Side-chain changes in a nanobody designed against an MpsC domain protein

The target was a bacterial Na+-translocating membrane potential-generating system MpsC domain-containing protein.

Target sequence: MSKKTKGQIEAEISELIMKFEKEYIGRGPQNIKTYIIEDNILIKEKGVLTLAEQQLAKEETGVKLIKELRVKLIENSREILSTLIKDITSLDVLAVHSDISTENGERIIVFSLEENLERKIMSK

Starting nanobody, numbered sequentially along the chain: QLQLVESGGGLVQAGGSMRLSCAASRNIIFLGVGWHRQAPGKQRELVAKILGKRTYYADSVKGRFTISRDNTKNTVYLQMNSLKVEDTAVYYCAALDPVLGEYYWGQGTQVTVSS

The predicted pose of the binder on its target:
């Protein structure tokens, strides 16, 4: 068993999500931070809106379109993201949650895991 | 848009080994990548595929062929051991982008196994 620290695993997940953003949005967030908290992986992203999205976000209908697009992308990607999270953590992903704030250009993604990853890392 | 380029094919004697490479024009982390083959007069068949760390092999090659990937080189490999004349075919690299639902195919590389 590798002796990866909590921080190393968090960094690996951040890199995965950064590559996902670059591949499917065309750019990465300005800042990304991953937190392993009990049986959850919380990813917080800043600076996620493209210039086009910033223009769309000036109106309510644009905000709705942005949220729908970003949620749909995560939903279409649930299986592959869960597979890759399992490759990193050795734990099954039970659920994926996400939301984007167009007010400050932030996104939160949460992977709910089958058991307490934080404790698993400490017991190794 | 994704380009896949196969290499490593050629002529090999039965019982020999050969490694095929499939180089992708962009990162393959989020892709299911596989090898298919088509022998003369036969239908194209799936040989092996990889998605993340998960692999699949056709029964006819199980135990002889190994699929692997190097994400830093955007490359997928097919290691073929204990080759048989029946393995003679054009081998195609194929990728599925499950996020976009798109399939991509390489041009193929000839593998000829002589007795």
């Amino acid at each position: 068993m590798s002796k990866k620290t909590k921080g190393q695993i968090e960094a690996e997940i951040s890199e995965l999500i950064m590559k996902f953003e670059k591949e499917y949005i065309g750019r990465g967030p300005q800042n990304i931070k991953t937190y392993i908290i009990e049986d959850n992986i919380l990813i917080k992203e800043k600076g996620v809106l493209t210039l086009a999205e910033q223009q769309l976000a000036k109106e309510e209908t644009g905000v709705k379109l942005i949220k729908e697009l970003r949620v749909k992308l995560i939903e279409n990607s649930r299986e592959i993201l869960s597979t890759l999270i399992k490759d990193i953590t050795s734990l099954d992903v039970l659920a994926v949650h996400s939301d984007i704030s167009t007010e400050n250009g932030e996104r939160i993604i949460v992977f709910s895991l089958e058991e307490n990853l934080e404790r698993k890392i400490m017991s190794k | 848009q994704l380009q896949l380029v196969e290499s490593g094919g050629g002529l090999v004697q039965a019982g020999g080994s050969m490694r095929l490479s499939c180089a992708a024009s962009r990162n393959i982390i989020f892709l299911g990548v596989g090898w298919h083959r088509q022998a003369p007069g036969k239908q194209r068949e799936l040989v092996a595929k990889i998605l993340g760390k998960r692999t699949y092999y056709a029964d006819s090659v199980k135990g002889r062929f190994t699929i692997s990937r190097d994400n830093t080189k955007n490359t997928v490999y097919l290691q073929m051991n204990s080759l048989k004349v029946e393995d003679t075919a054009v081998y195609y690299c194929a990728a599925l982008d499950p996020v976009l639902g798109e399939y991509y195919w390489g041009q193929g590389t000839q593998v000829t196994v002589s007795s």

All structures and effects described here were predicted by computation, and none was checked by experiment.

The first candidate changed Arg54 to Ser in the nanobody's CDR2 and ranked level with the starting design, which remained the current lead. Arginine had rested against target Thr83, near the like charge of target Lys86. Serine only grazed Thr83, so lost packing may have offset any relief from repulsion.

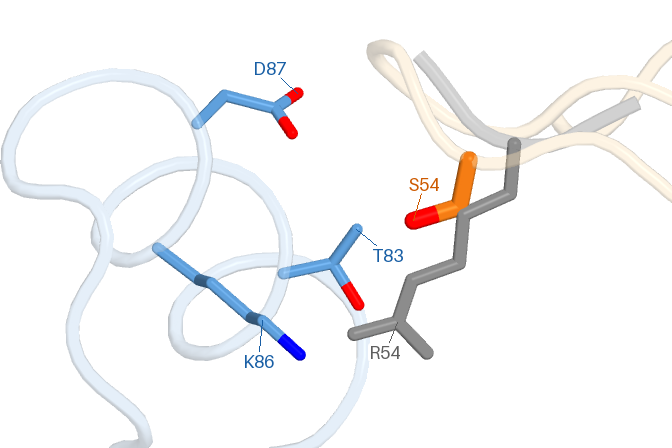
Arg54 to Ser beside target Thr83, Lys86 and Asp87, with the old side chain gray, the new one orange and target residues blue. In every panel, a dashed line is a polar contact in that particular model; only those that persist from model to model count as bonds in the text.

Changing Val99 to Tyr in CDR3 had a negative predicted effect. The ring kept valine's contacts with target Tyr24 and Ser77 and added Phe20, Leu73 and Asn76, but binder Ile29 lost its packing against target Lys19. The extra bulk may have shifted the nanobody.

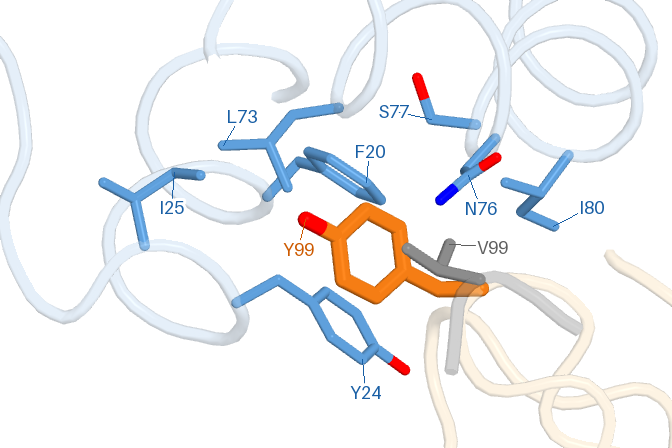
Val99 to Tyr among target Phe20, Tyr24, Leu73, Asn76 and Ser77.

A candidate combining Arg26 to Asn, Arg54 to Lys and Asp97 to Arg scored far below the current lead. No reliable complex was predicted. Losing Arg26's salt bridge to target Glu23 or Asp97's hydrogen bond to target Tyr24 could have contributed.

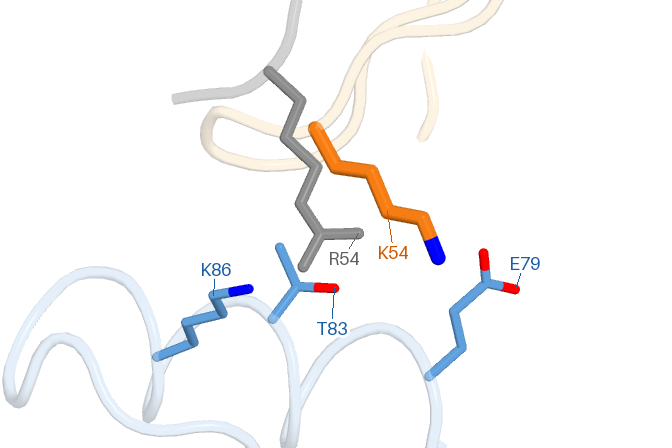
Arg54 to Lys near target Glu79, Thr83 and Lys86.

Ile29 to Glu, Lys53 to Glu and Arg54 to Lys together ranked far worse. The nanobody's placement was uncertain, but the old contacts suggested one liability: Lys53 had lain against target Asp87, where glutamate would meet a like charge.

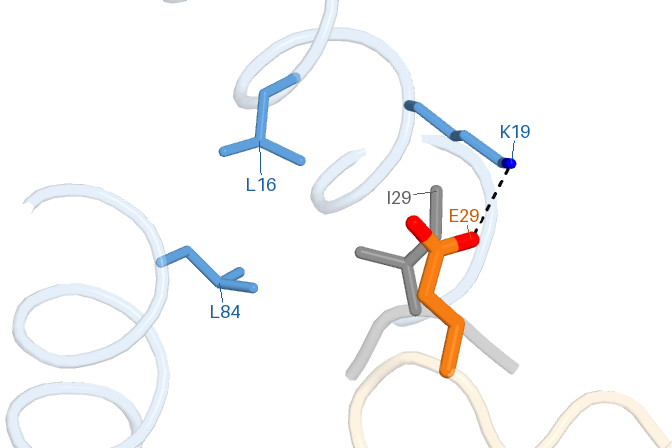
Ile29 to Glu near target Leu16, Lys19 and Leu84.

With Val99 to Pro, the nanobody was predicted to bind better and became the current lead. Proline stayed against target Tyr24, exchanged Ser77 for Phe20 and made a backbone hydrogen bond to Asn76. Binder Leu51 also reached target Glu79. Proline restricts the backbone, which may have held CDR3 in a shape suited to these helices.

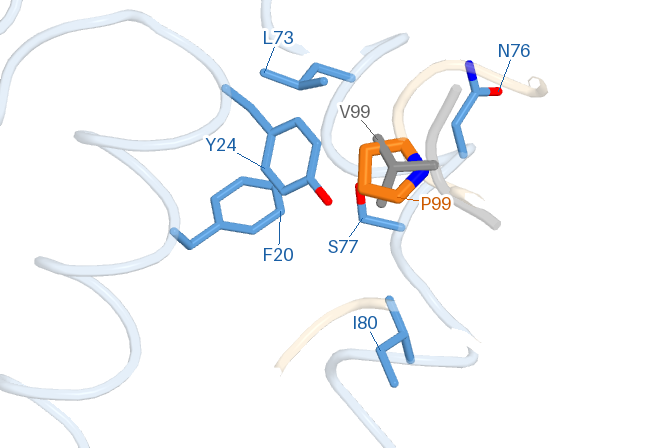
Val99 to Pro among target Phe20, Tyr24, Asn76 and Ser77.

The combination of Ile29 to Tyr, Lys53 to His and Leu100 to Tyr scored below the current lead. Tyr29 packed against target Leu16, Lys19 and Leu84, which isoleucine had only brushed. His53 added a hydrogen bond to target Asp87, and Tyr100 added one to the backbone of target Tyr24. These gains did not explain the decline.

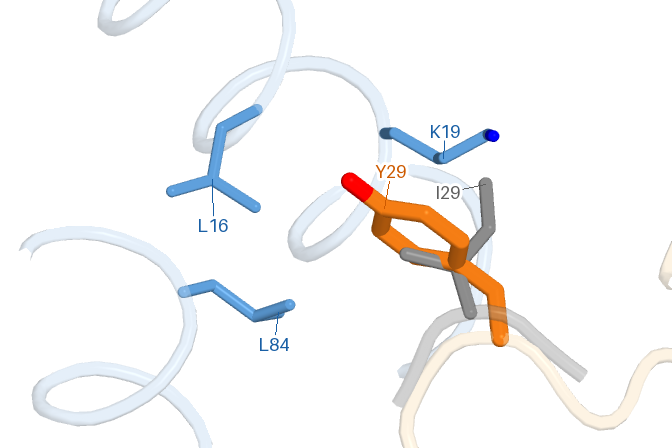
Ile29 to Tyr beside target Leu16, Lys19 and Leu84.

Arg26 to Lys, Phe30 to Met and Lys53 to Asn had a strongly negative predicted effect. The candidate gave no dependable pose. Phe30, in CDR1, had occupied a largely hydrophobic patch including target Leu16, Phe20, Tyr24, Ile80 and Leu84. Flexible methionine might fill it less well, although the other changes could share responsibility.

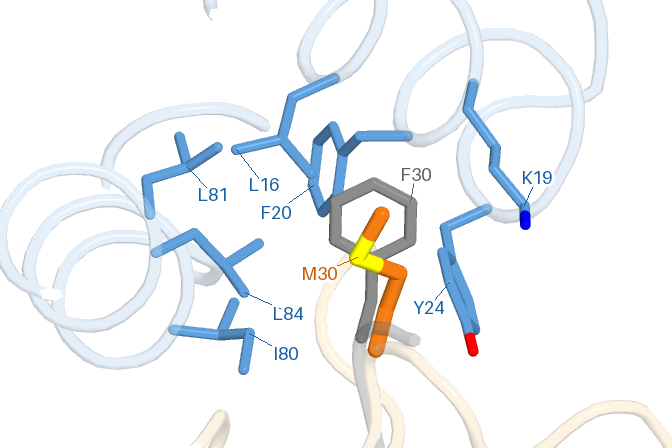
Phe30 to Met among target Leu16, Phe20, Tyr24, Ile80 and Leu84.

A candidate carrying Ile29 to Phe, Tyr56 to Asp and Pro98 to Met ranked better, and all three changes entered the current lead. Phe29 turned glancing contacts with target Leu16, Lys19 and Leu84 into packing, plausibly because its larger ring reached their nonpolar carbons. Met98 lay against target Glu79, whereas Pro98 had met Ile80. Position 56 made no lasting contact before or after, and binder Asn27 lost its hydrogen bond to target Glu23. No single change could be credited.

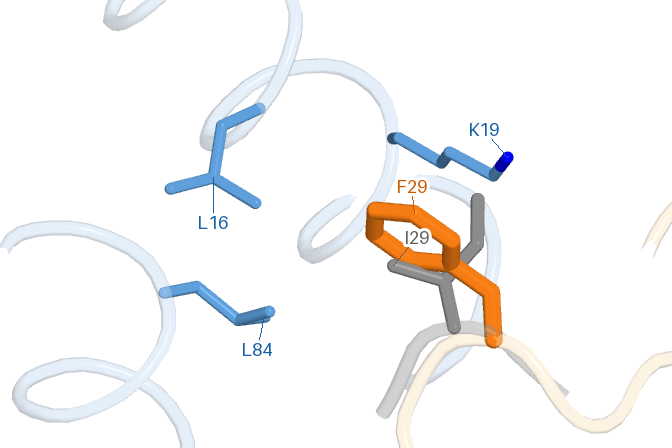
Ile29 to Phe beside target Leu16, Lys19 and Leu84.

Together, Gly52 to Ser, Pro99 to Asn and Leu100 to Tyr scored far below the current lead. The complex could not be modelled with confidence. Serine might have crowded target Leu84 and Asp87, which glycine had skimmed, while asparagine would lack proline's backbone restraint.

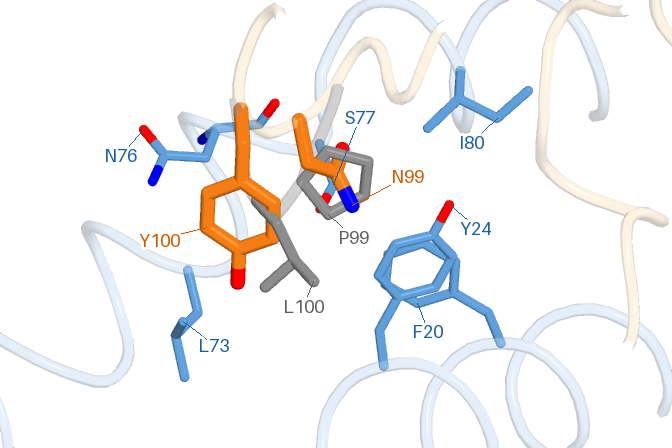
Pro99 to Asn and Leu100 to Tyr near target Tyr24, Leu73 and Asn76.

Gly32 to Leu, in CDR1, left the ranking essentially unchanged and was not kept. Neither residue made sustained contact with the target. Elsewhere, binder Asn27 regained its hydrogen bond to target Glu23, while binder Leu51 lost its packing against target Glu79.

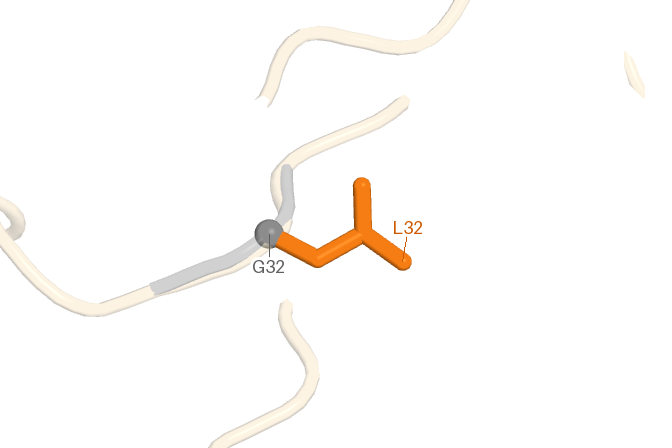
Gly32 to Leu, with no target residue close enough to show.

When Pro99 was changed to Ile, the nanobody was predicted to bind far worse. Isoleucine kept the packing against target Tyr24, Ser77 and Ile80 and extended it to Phe20 and Asn76, but the backbone hydrogen bond to Asn76 disappeared. Backbone geometry therefore seemed to matter more here than added hydrophobic surface.

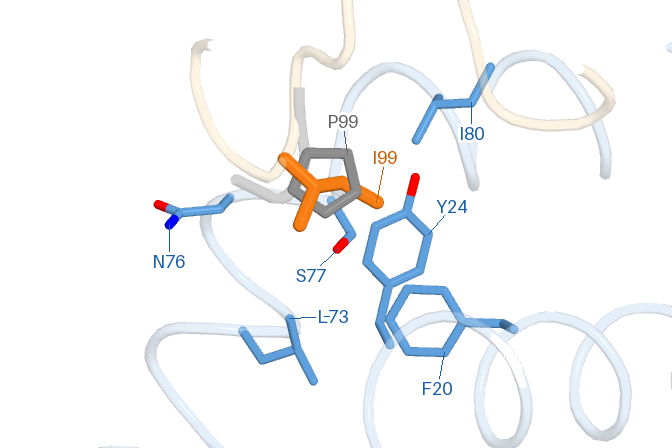
Pro99 to Ile among target Phe20, Tyr24, Asn76, Ser77 and Ile80.

Returning Phe29 to Ile, Met98 to Pro and Pro99 to Val had a large negative predicted effect. Position 29 lost its packing against target Leu16 and Leu84, position 98 moved from target Glu79 to Ile80, and position 99 gave up target Ile80 and the bond to Asn76. Only Asp56 still differed from the starting nanobody, so it could not sustain the gains alone.

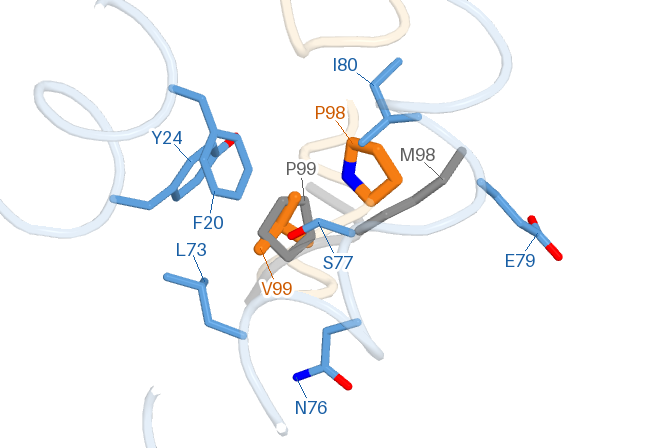
Pro99 to Val and Met98 to Pro near target Tyr24, Asn76, Glu79 and Ile80.

The candidate with Phe29 to Tyr, Phe30 to Trp and Lys53 to Arg ranked far worse. Enlarging two adjacent rings may have crowded the surface they shared at target Leu16, Lys19 and Leu84, but there was no trustworthy pose to confirm this.

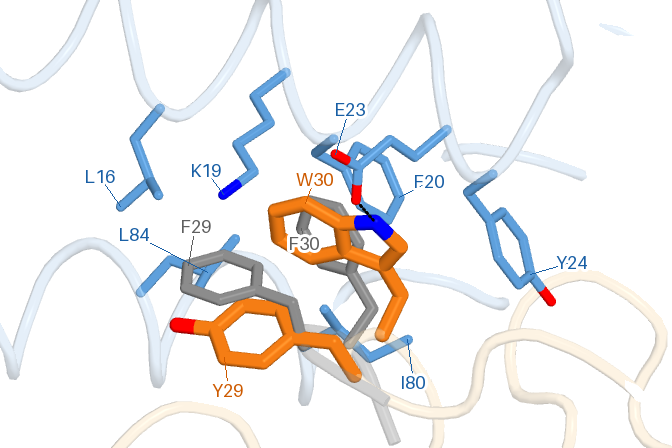
Phe30 to Trp and Phe29 to Tyr near target Leu16, Lys19, Phe20 and Leu84.

Gly32 to Leu, Leu96 to Glu and Glu102 to Gln jointly scored above the current lead and were carried forward. None of these positions touched the target steadily before or after, so direct contacts did not explain the gain. Binder Met98 gained packing against target Ile80, while binder Leu51 lost it at target Glu79. Since Leu32 alone had been neutral, the two CDR3 changes probably contributed, perhaps by adjusting the loop.

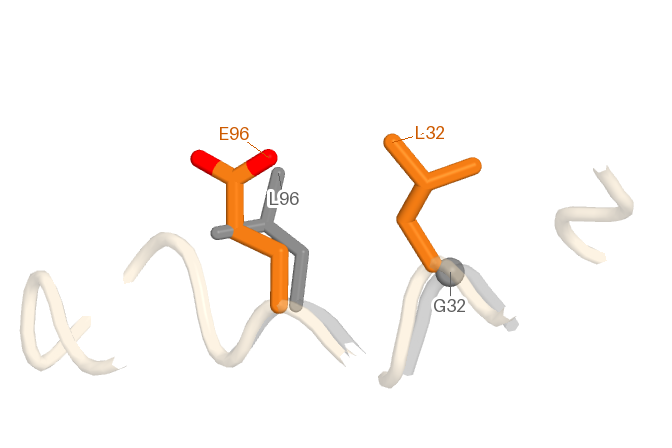
Gly32 to Leu and Leu96 to Glu, with no target residue close enough to show.

The predicted effect of Asp97 to Ser, Pro99 to Ile and Leu100 to Met was strongly negative. Met100 still lay against target Tyr24, but Ser97 lost both the packing and the hydrogen bond there. Ile99 again lacked the bond to target Asn76, and a salt bridge that the current lead made between binder Arg54 and target Glu79 also disappeared.

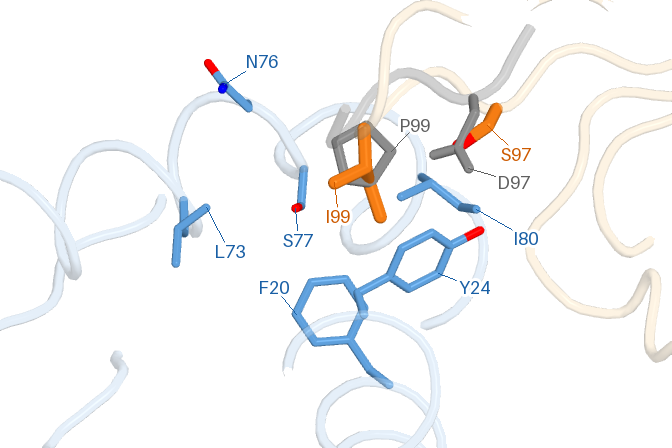
Pro99 to Ile and Asp97 to Ser near target Phe20, Tyr24 and Asn76.

With Lys53 to Arg, Met98 to Leu and Pro99 to Val, the candidate ranked worse. Arg53 and Leu98 preserved their predecessors' contacts, whereas Val99 lost target Ile80 and the hydrogen bond to Asn76. That made position 99 the likeliest cause, though it was not isolated.

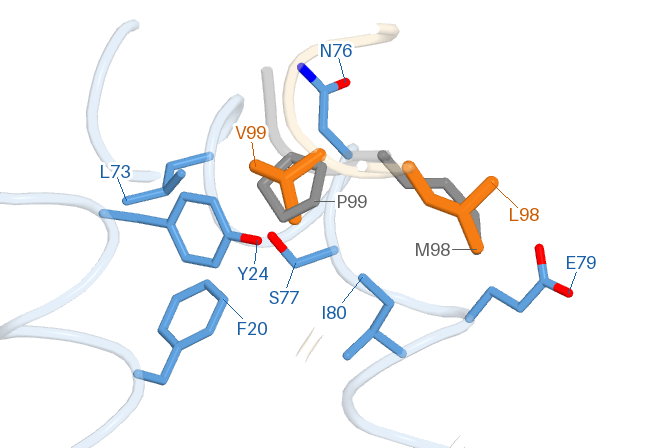
Pro99 to Val and Met98 to Leu near target Tyr24, Asn76, Glu79 and Ile80.

Phe30 to Tyr scored far below the current lead. Tyrosine kept most of the ring's packing and formed hydrogen bonds to the backbone of target Leu16 and Phe20. However, it no longer packed against target Glu23, and binder Phe29 slipped off target Lys19. Accommodating a hydroxyl in this hydrophobic site probably cost more than the new bonds returned.

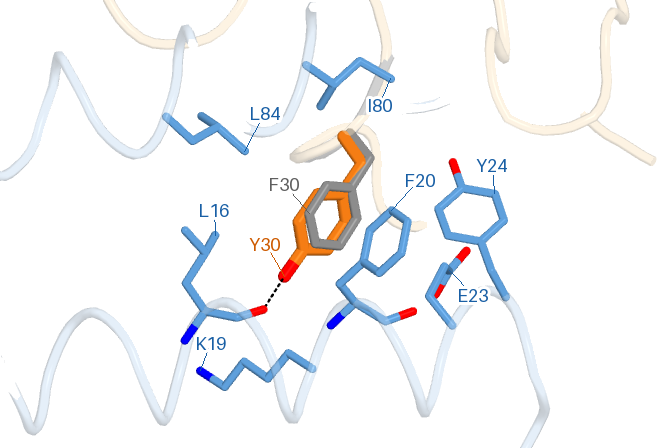
Phe30 to Tyr among target Leu16, Lys19, Phe20 and Glu23.

A candidate with Phe30 to Trp, Lys53 to Arg and Pro99 to Val was predicted to bind worse. Trp30 and Arg53 kept the previous contacts, and this time valine retained the backbone bond to target Asn76. It still lost target Ile80, and binder Phe29 lost its packing against target Lys19, possibly displaced by the larger neighbouring ring.

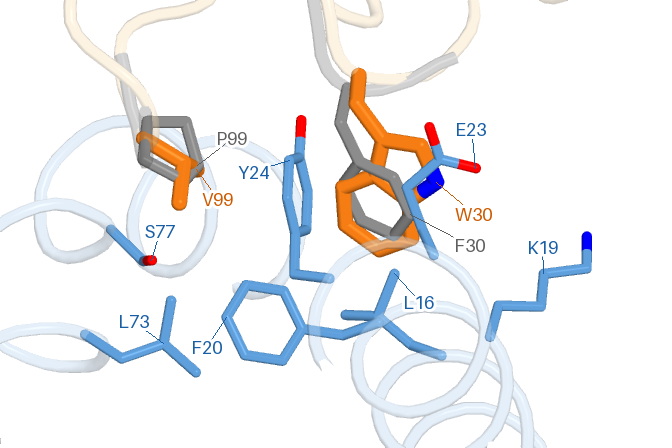
Phe30 to Trp and Pro99 to Val near target Leu16, Lys19, Tyr24 and Ser77.

The best design overall carried Ile29 to Phe, Gly32 to Leu, Tyr56 to Asp, Leu96 to Glu, Pro98 to Met, Val99 to Pro and Glu102 to Gln. It ranked far better than the starting nanobody, and its interface was predicted with confidence.

Final sequence: QLQLVESGGGLVQAGGSMRLSCAASRNIFFLLVGWHRQAPGKQRELVAKILGKRTDYADSVKGRFTISRDNTKNTVYLQMNSLKVEDTAVYYCAAEDMPLGQYYWGQGTQVTVSS

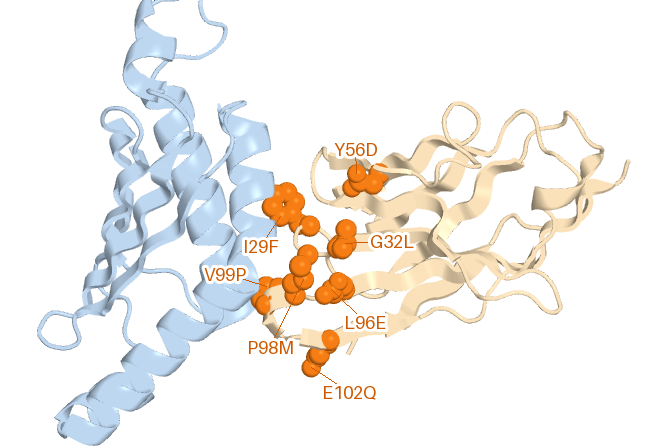
The final complex, with the target pale blue, the binder pale orange and side chains that differ from the start as orange spheres.

For this target, the predictions favored aromatic residues in CDR1 without polar tips: Phe30 in the patch around target Leu16, Phe20, Tyr24, Ile80 and Leu84 and, less certainly, Phe29 against target Leu16 and Lys19. In CDR3 they favored rigid Pro99, with its backbone bonded to target Asn76. Around it, Asp97 supplied a hydrogen bond and Leu100 nonpolar packing to target Tyr24, while Met98 covered target Glu79 and Ile80. The preferred design also kept hydrophobic Leu51 against target Ile80 and Thr83, and basic Arg26, Lys53 and Arg54 facing target Glu23, Asp87 and Glu79, although serine had been tolerated at position 54 in the starting design.

The predictions argued against a hydroxyl on binder ring 30 and against branched or bulky residues at position 99. Combined changes also suggested caution in replacing Arg26 or Asp97, or in placing an acid beside target Asp87. Extra contacts alone were a poor guide, since several candidates gained them and still ranked worse.